# Fitting a minibinder to an Aeromicrobium polyketide cyclase family protein

How do you grip a surface that mixes greasy side chains, exposed backbone and positive charge? Burying hydrocarbon is favorable, but polar groups stripped of water need new partners. That is the problem posed by this site on an Aeromicrobium protein of the polyketide cyclase / dehydrase and lipid transport family.

Target: MWSRPYFLRSRWVLPVGRGELWDALLSQLESGDPLPWWGSVRAVGTTPDTIDLRADTGLGYRLRFTVSDLELARPDHLTFSADGDLRGRAVVRFVPAARSATILLIEWDVVATRVWMRSVDPLARPIFVVSHAVLMRRGERRLAAWLEGGDLRTPRRLGRWLRNLSVGSRGA

Starting binder, 67 residues in three helices: SEAERNARDFARIARAFGRDLGGALGRAVERWLRRNYALVAPRSSDPDVAEMLNFLDRVHRIFVLGQ

The two are predicted to dock like this:
């Protein structure tokens, strides 16, 4: 390990219950299009075992890294490894809050692997921390909006199918 | 664009640092550049160096030029 790690924490408050939030997020992963709501953090490639992410920071640089080793403990938490421009591990905990709301506690324990970032680290470390916070705050706002869109939380085809089951089976 | 939105959000948060802290950071960037210019300028076609210079330019614009 050549550089000093970053311990980055974020707290997202989201307007759905824990089980619903879990299923909404993981269905996007299973469909092969994870994180469609974020914008500045995008999936640029997927395999059954990995997700390649690109984060566009707005400060003249971009981070590319691969997520792997996803471990799931529905509906409580998930963990994964990152490698590439960021190397380390992350934990996402789903904490129930009152009245159909969930708090996501998102923790990153990573190093920046780019030589130039390590070279400017003594000067730029607080800037990188705030840049992370900006990306994460945007992520919270975008996910909350996506969830409050109603129709986007349940796939349109799935929602119609469920309605048909409650009236009587008609076939998909 | 999302990059433009992120840059504006960063600038808003950076202004909360206050003029004294932001000014000190901008001066530190300028000092770093002066000390390292001869080393980095010949290598500015290297993508890693170019990205570093893009980053430092953006930081300078935010904290010194108020952009």
């Amino acid at each position: 390990m050549w550089s000093r790690p970053y311990f980055l924490r974020s707290r997202w408050v989201l307007p759905v219950g824990r089980g619903e939030l879990w299923d909404a997020l993981l269905s996007q992963l299973e469909s092969g299009d994870p994180l469609p709501w974020w914008g500045s953090v995008r999936a640029v490639g997927t395999t059954p075992d990995t997700i390649d992410l690109r984060a566009d920071t707005g400060l003249g640089y971009r981070l590319r890294f691969t997520v792997s080793d996803l471990e799931l403990a529905r509906p409580d938490h998930l963990t994964f490894s990152a490698d590439g421009d960021l190397r380390g591990r992350a934990v996402v905990r789903f904490v129930p809050a009152a009245r159909s709301a969930t708090i996501l506690l998102i923790e990153w324990d990573v190093v920046a692997t780019r030589v130039w970032m390590r070279s400017v680290d003594p000067l730029a470390r607080p800037i990188f921390v705030v840049s992370h916070a900006v990306l994460m705050r945007r992520g919270e706002r975008r996910l909350a909006a996506w969830l409050e869109g109603g129709d986007l939380r349940t796939p349109r085809r799935l929602g119609r199918w469920l309605r048909n089951l409650s009236v009587g089976s008609r076939g998909a | 664009s999302e990059a433009e939105r992120n840059a504006r959000d960063f600038a808003r948060i950076a202004r909360a640092f206050g003029r004294d802290l932001g000014g000190a950071l901008g001066r530190a960037v300028e000092r770093w550049l002066r000390r390292n210019y001869a080393l980095v300028a010949p290598r500015s076609s290297d993508p890693d160096v170019a990205e570093m210079l893009n980053f430092l330019d953006r930081v300078h614009r935010i904290f010194v030029l108020g952009q």

All structures and binding effects here are computed, with no experimental test. Each mutant is built on and compared with the incumbent, the best design so far. Target residues are labelled as such; all others are the binder's.

## The first two helices

Problem: Asn6 hydrogen-bonds to target Ser40, Arg138 and the Asp56 backbone, and touches target Val134. Leu25 rests on target Ile127. Is N6L/L25R deleterious to binding?

Solution: No, it is predicted to be highly advantageous, and becomes the incumbent. Neither new residue makes a steady contact, but the binder shifts. Glu2 loses its contacts, Val40 meets target Trp116, and Asn36 and Arg58 hydrogen-bond to target Ser119 and the Gly58 backbone, respectively. This repositioning may explain the gain.

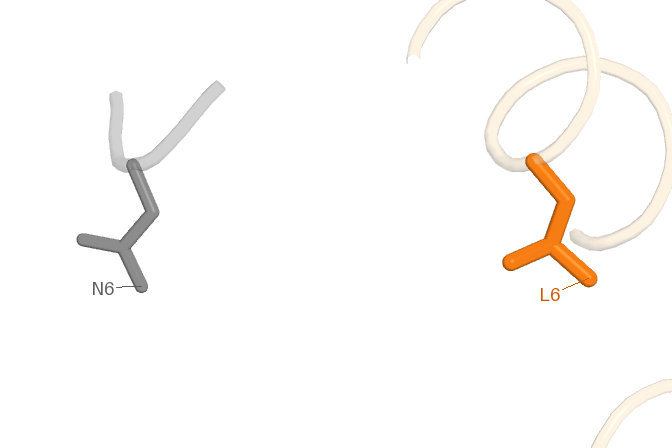
N6L, with the old binder overlaid on the new pose: old side chains are gray, new ones orange and target residues blue, though none is near enough to draw here. Throughout, dashed lines are the polar contacts of just the one model drawn; the text counts only contacts that most of the models share.

## Polar contacts and their neighbors

Problem: Asn36 bonds to target Ser119, and Glu51 engages target Tyr61, Arg114 and the Arg62 backbone. Ser44 grazes target Val115, and Ile62 target Gly58 and Leu59. What does N36P/S44T/E51D/I62L do to binding?

Solution: It weakens predicted binding. Asp51 keeps the salt bridge to target Arg114, but the hydrogen bonds from positions 36 and 51 disappear. Proline may also strain helix 2.

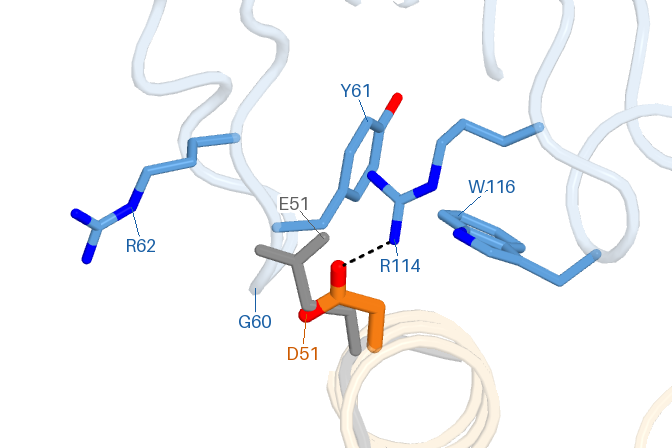
E51D with target Gly60, Tyr61, Arg62, Arg114 and Trp116.

Problem: Val40 touches target Trp116, while Arg58 lies against target Leu59 and bonds to target Gly58. Is V40A/R58L harmful or helpful?

Solution: Very harmful, the model suggests. Both positions keep their packing partners, and Asn54 gains a bond to the target Gly60 backbone. Losing the hydrogen bonds from Arg58 and Asn36 probably outweighs that.

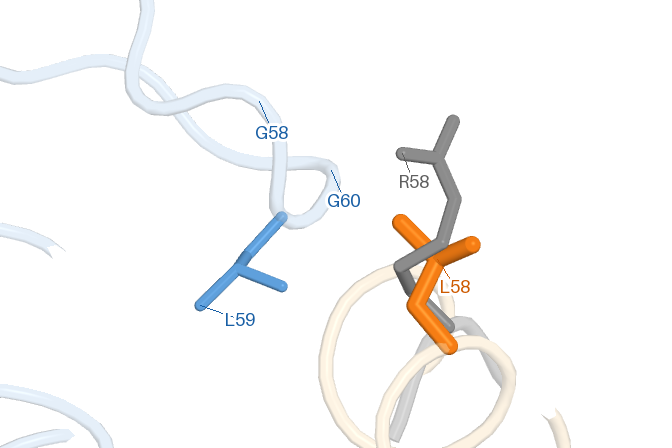
R58L with target Gly58, Leu59 and Gly60.

Problem: Trp32 covers target Val120 and Leu123, and Met52 target Trp116. Glu51 pairs with target Arg114, and Arg58 with target Gly58. Weaker or stronger: the binder with W32E/E51R/M52K/R58E?

Solution: Much weaker in prediction, with no reliable placement. Putting charges on greasy surfaces and arginine beside arginine are plausible causes.

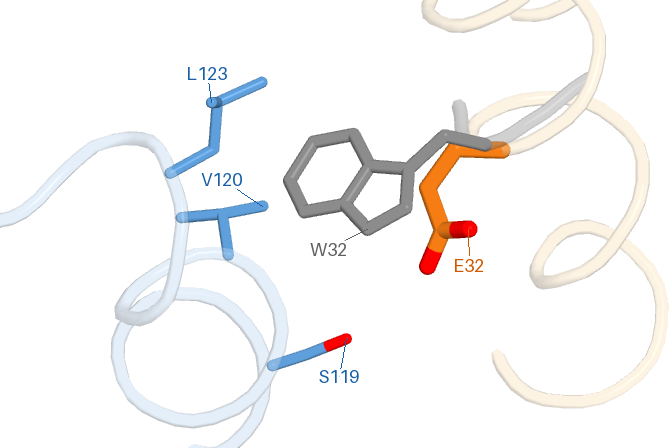
W32E, overlaid on the earlier pose, with target Ser119, Val120 and Leu123.

Problem: Trp32 spans target Val120 and Leu123. Would you expect W32Y to loosen the binder's hold?

Solution: Yes, the modelled hold loosens. Tyr32 retains target Leu123 and bonds to the target Ser119 backbone, but loses target Val120. Tryptophan's broader ring seems worth more than that bond.

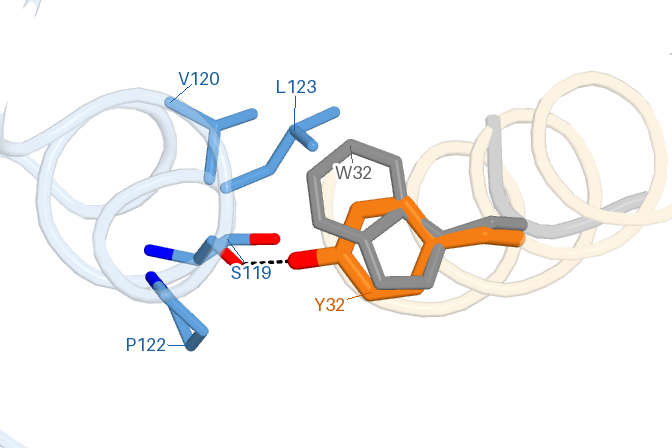
W32Y with target Ser119, Val120, Pro122 and Leu123.

Problem: Asn36 bonds to target Ser119, and Ile62 skims target Gly58 and Leu59. Is N36F/I62V deleterious?

Solution: Yes, severely so in prediction. Phe36 lies against target Ser119 and Val120, Val62 has no steady contact, and Trp32 loses target Val120. The new ring may crowd out the tryptophan.

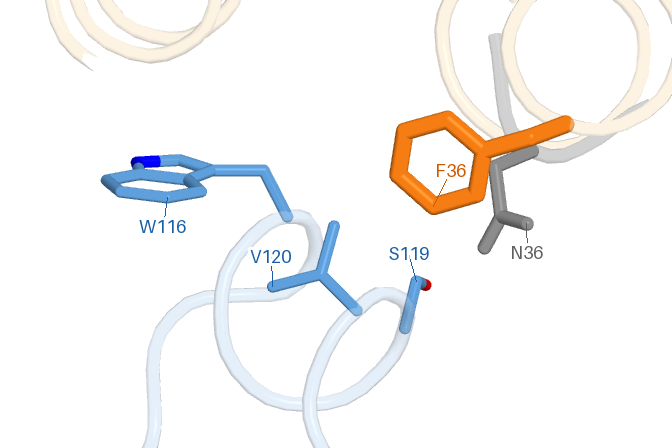
N36F with target Trp116, Ser119 and Val120.

Problem: Asn36 and Arg58 hydrogen-bond to target Ser119 and Gly58. What does N36Y/R58Y do to binding?

Solution: It greatly weakens computed binding. Tyr36 keeps its bond and reaches target Val120, while Tyr58 lies along the target loop without bonding. The binder shifts, separating Trp32 from target Val120 and Val40 from target Trp116, perhaps to accommodate the added bulk.

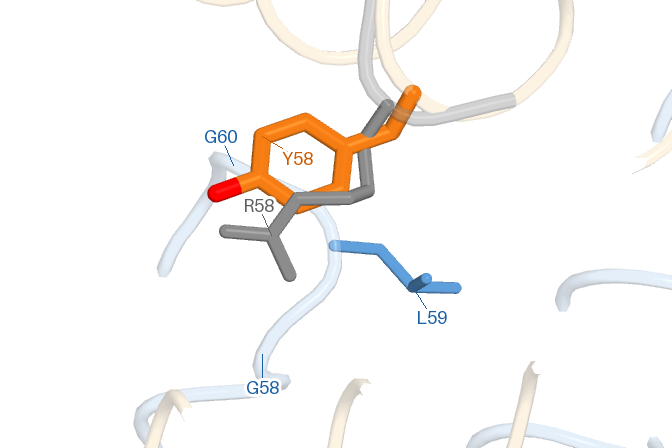
R58Y with target Gly58, Leu59 and Gly60.

## The hydrophobic pocket and its rim

Problem: Phe55 nestles among target Leu59, Tyr61, Trp116, Ala124, Ile127 and Phe128. Glu51 pairs with target Arg114. Is E51D/F55W harmful or helpful?

Solution: Very harmful, by prediction, and no trustworthy complex emerges. Tryptophan may overfill the pocket, though the shorter acid could contribute.

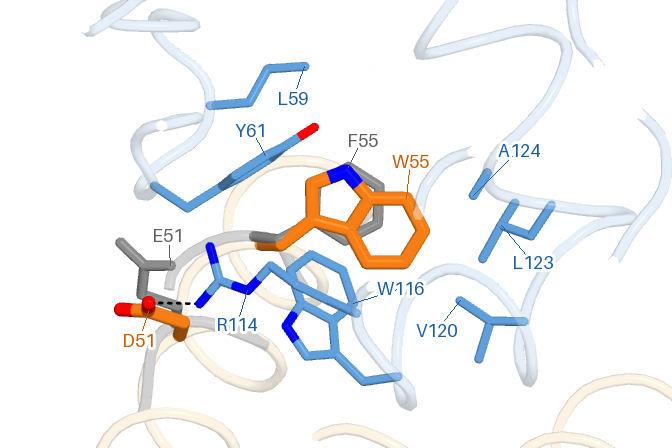
E51D/F55W with target Leu59, Tyr61, Arg114, Trp116, Val120, Leu123 and Ala124.

Problem: Asn36 bonds to target Ser119, Arg43 and Ser44 brush target Val115, and Met52 touches target Trp116. Weaker or stronger: the binder with N36E/R43G/S44I/M52Y?

Solution: Far weaker in the model, although Ile44 meets target Val115 and Tyr52 covers target Trp116 and Val120. Glu36 loses the hydrogen bond and glycine may slacken the loop, but the contacts offer no clear explanation.

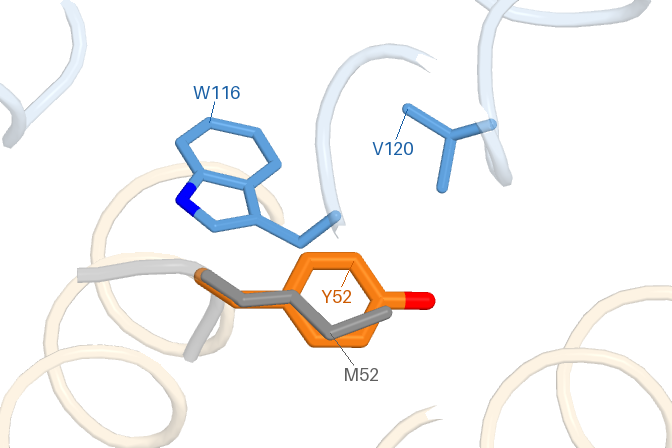
M52Y with target Trp116 and Val120.

Problem: Phe55 fills the pocket, while Phe63 grazes target Leu59 and Ile127. Would you expect F55M/F63V to loosen the hold?

Solution: Yes, the predicted hold loosens sharply, leaving the binder's position uncertain. Flexible methionine may be a poor replacement for a flat ring, though both substitutions remove aromatic surface.

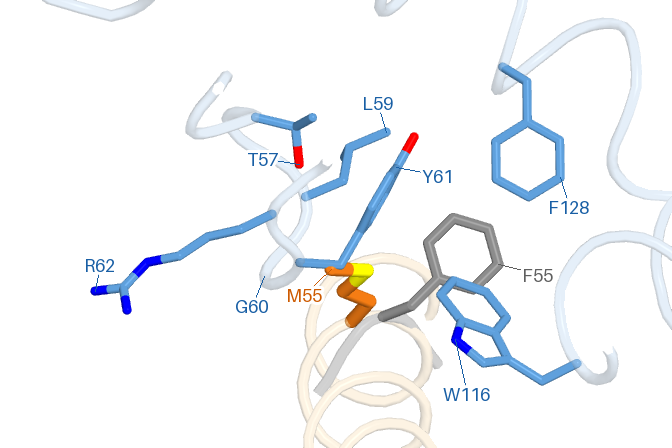
F55M, overlaid on the earlier pose, with target Thr57, Leu59, Gly60, Tyr61, Arg62, Trp116 and Phe128.

Problem: Asn36 both touches and hydrogen-bonds to target Ser119. Is N36V deleterious?

Solution: No, it is computed to be advantageous, and becomes the incumbent. Val36 touches target Ser119 without the bond, which is evidently dispensable. A compact nonpolar group may be cheaper to bury than an amide.

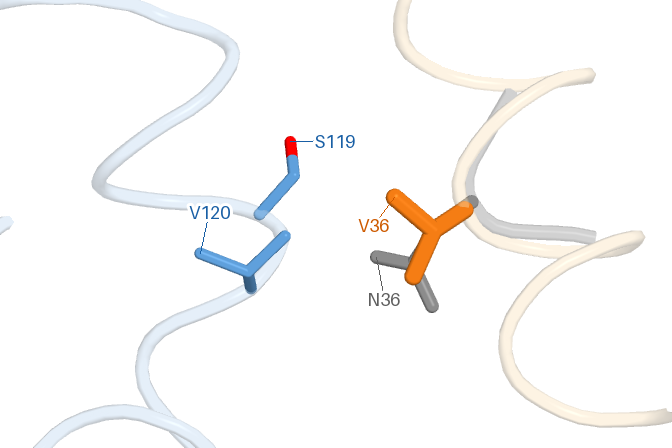
N36V with target Ser119 and Val120.

## Helix 3 and the flanking residues

Problem: Leu39 skims target Met1 and Ser119, and Asp48 forms a salt bridge with target Arg114. What does L39V/D48F do to binding?

Solution: It weakens predicted binding drastically, with no dependable arrangement to inspect. Removing the acid beside target Arg114 is a likely cause.

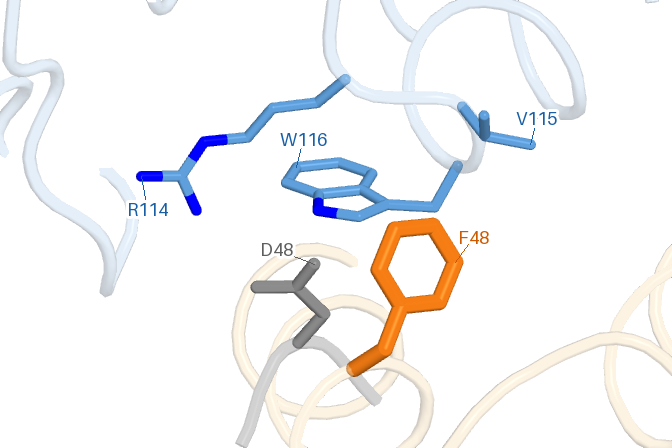
D48F with target Arg114, Val115 and Trp116.

Problem: Met52 rests on target Trp116, and Phe63 brushes target Leu59 and Ile127. Is M52R/F63Y harmful or helpful?

Solution: Very harmful, according to the model, which cannot place the binder reliably. Both substitutions bring polar groups to greasy surfaces, probably at a cost.

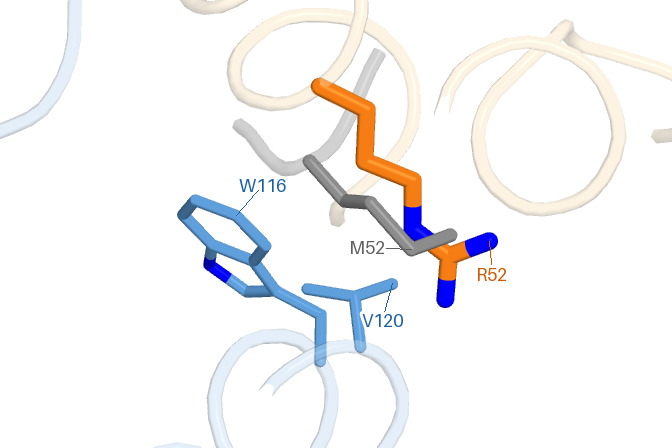
M52R with target Trp116 and Val120.

Problem: Asp9, Val29 and Pro47 lack steady target contacts, while Met52 touches target Trp116. Weaker or stronger: the binder with D9T/V29F/P47E/M52F?

Solution: Stronger in prediction, making this mutant the incumbent. Glu47 pairs with target Arg64, Phe52 covers target Trp116 and Val120, Phe29 grazes target Leu123, and Thr9 stays clear. Arg43 settles on target Val115 and Asn54 bonds to target Gly60, while Val36's packing and Glu51's backbone bond are lost. The salt bridge and wider hydrophobic coverage plausibly help, but neither is tested alone.

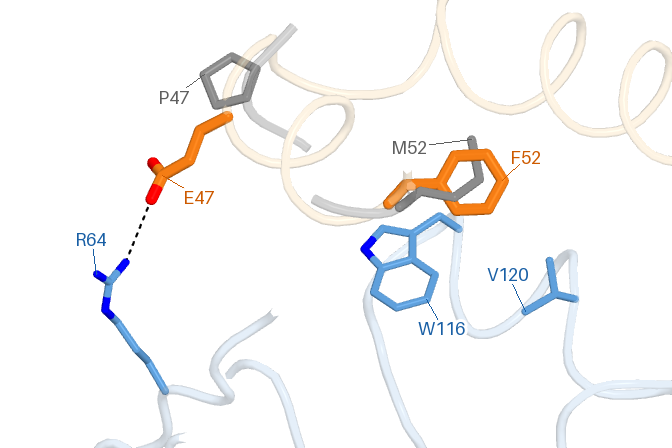
P47E/M52F with target Arg64, Trp116 and Val120.

Problem: Trp32 covers target Val120 and Leu123, Ser44 skims target Val115, Glu51 engages target Tyr61 and Arg114, and Phe55 occupies the pocket. Would you expect W32F/S44F/E51I/F55L to loosen the hold?

Solution: Yes, the computed hold loosens greatly, and no convincing complex forms. Shrinking two hydrophobic anchors while removing a salt bridge may be responsible.

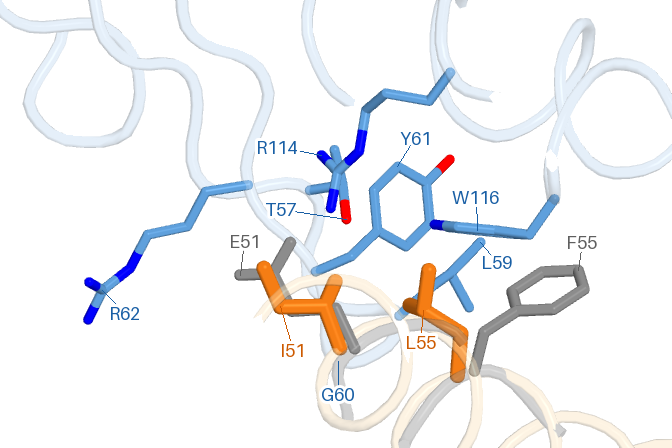
E51I/F55L, overlaid on the earlier pose, with target Thr57, Leu59, Gly60, Tyr61, Arg62, Arg114 and Trp116.

Problem: Val40 touches target Trp116, Ser44 brushes target Val115, Glu51 pairs with target Arg114, and Phe63 now rests on target Ile127. Is V40N/S44M/E51V/F63Y deleterious?

Solution: Yes, highly deleterious in prediction, with the geometry unresolved. The chemistry looks mismatched, since polar groups replace greasy ones and valine replaces a paired acid.

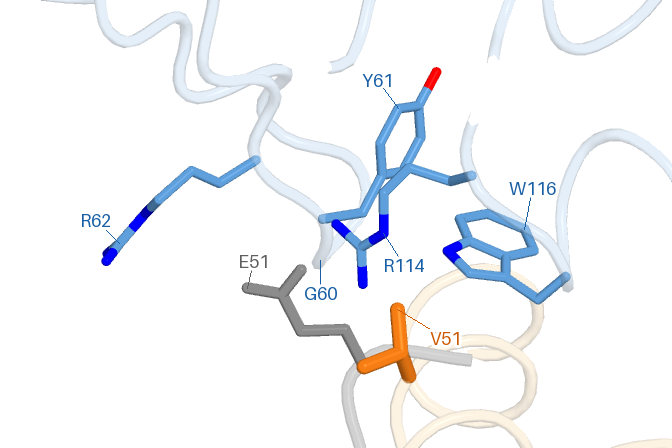
E51V with target Gly60, Tyr61, Arg62, Arg114 and Trp116.

Problem: Trp32 lies across target Val120 and Leu123, and Phe55 sits in the pocket. What does W32F/F55W do to binding?

Solution: It greatly weakens modelled binding, leaving no credible placement. The rings seem not to be interchangeable, perhaps because position 32 needs breadth and position 55 has limited room.

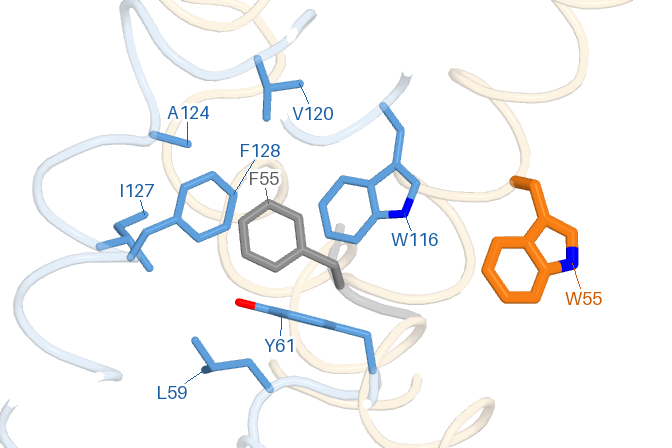
F55W, overlaid on the earlier pose, with target Leu59, Tyr61, Trp116, Val120, Ala124, Ile127 and Phe128.

Problem: Leu39 makes glancing contact with target Ser119. Is L39D harmful or helpful?

Solution: Neither, apparently: predicted binding is about the same, and the incumbent stays. Asp39 also grazes target Ser119, while Arg43 comes near the like-charged target Arg118. Position 39 may be peripheral enough to tolerate a charge.

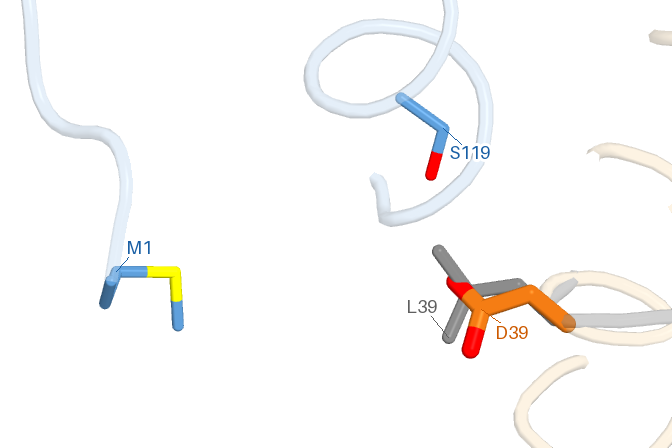
L39D with target Met1 and Ser119.

## The whole interface

The best design carries N6L/D9T/L25R/V29F/N36V/P47E/M52F. It is predicted to bind far better than the starting binder, with a confidently modelled interface.

Final sequence: SEAERLARTFARIARAFGRDLGGARGRAFERWLRRVYALVAPRSSDEDVAEFLNFLDRVHRIFVLGQ

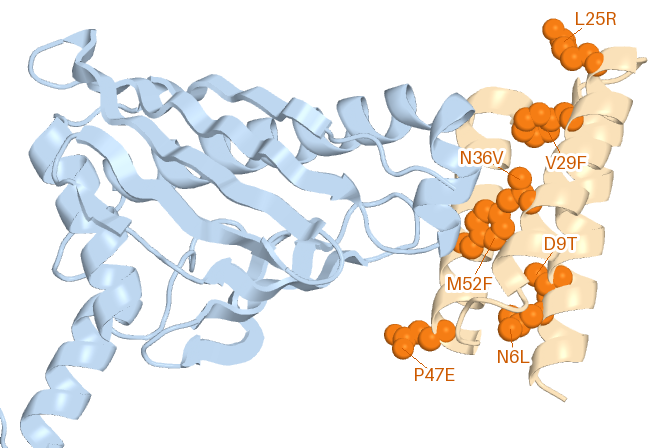
The final complex, with the target pale blue, the binder pale orange and side chains changed from the start as orange spheres.

The predictions favor a hydrophobic center built from helices 2 and 3. Phe55 fills the pocket, and Trp32 spreads over target Val120 and Leu123. Nonpolar Val40 and Phe52 cover target Trp116, while Val59 and Phe63 meet target Ile127. Compact valine suits position 36.

Around that center, they favor acids facing the target's arginines: Glu47 for target Arg64, and Asp48 and Glu51 for target Arg114. Asn54 and Arg58 supply hydrogen bonds to the target backbone at Gly60 and Gly58.

They argue against shrinking Trp32, resizing Phe55, placing large rings at 36 or positive charge at 52, and removing Asp48, Glu51 or Arg58. Apart from the Trp32 warning, these rest on combined substitutions, so the blame on any one position remains an inference.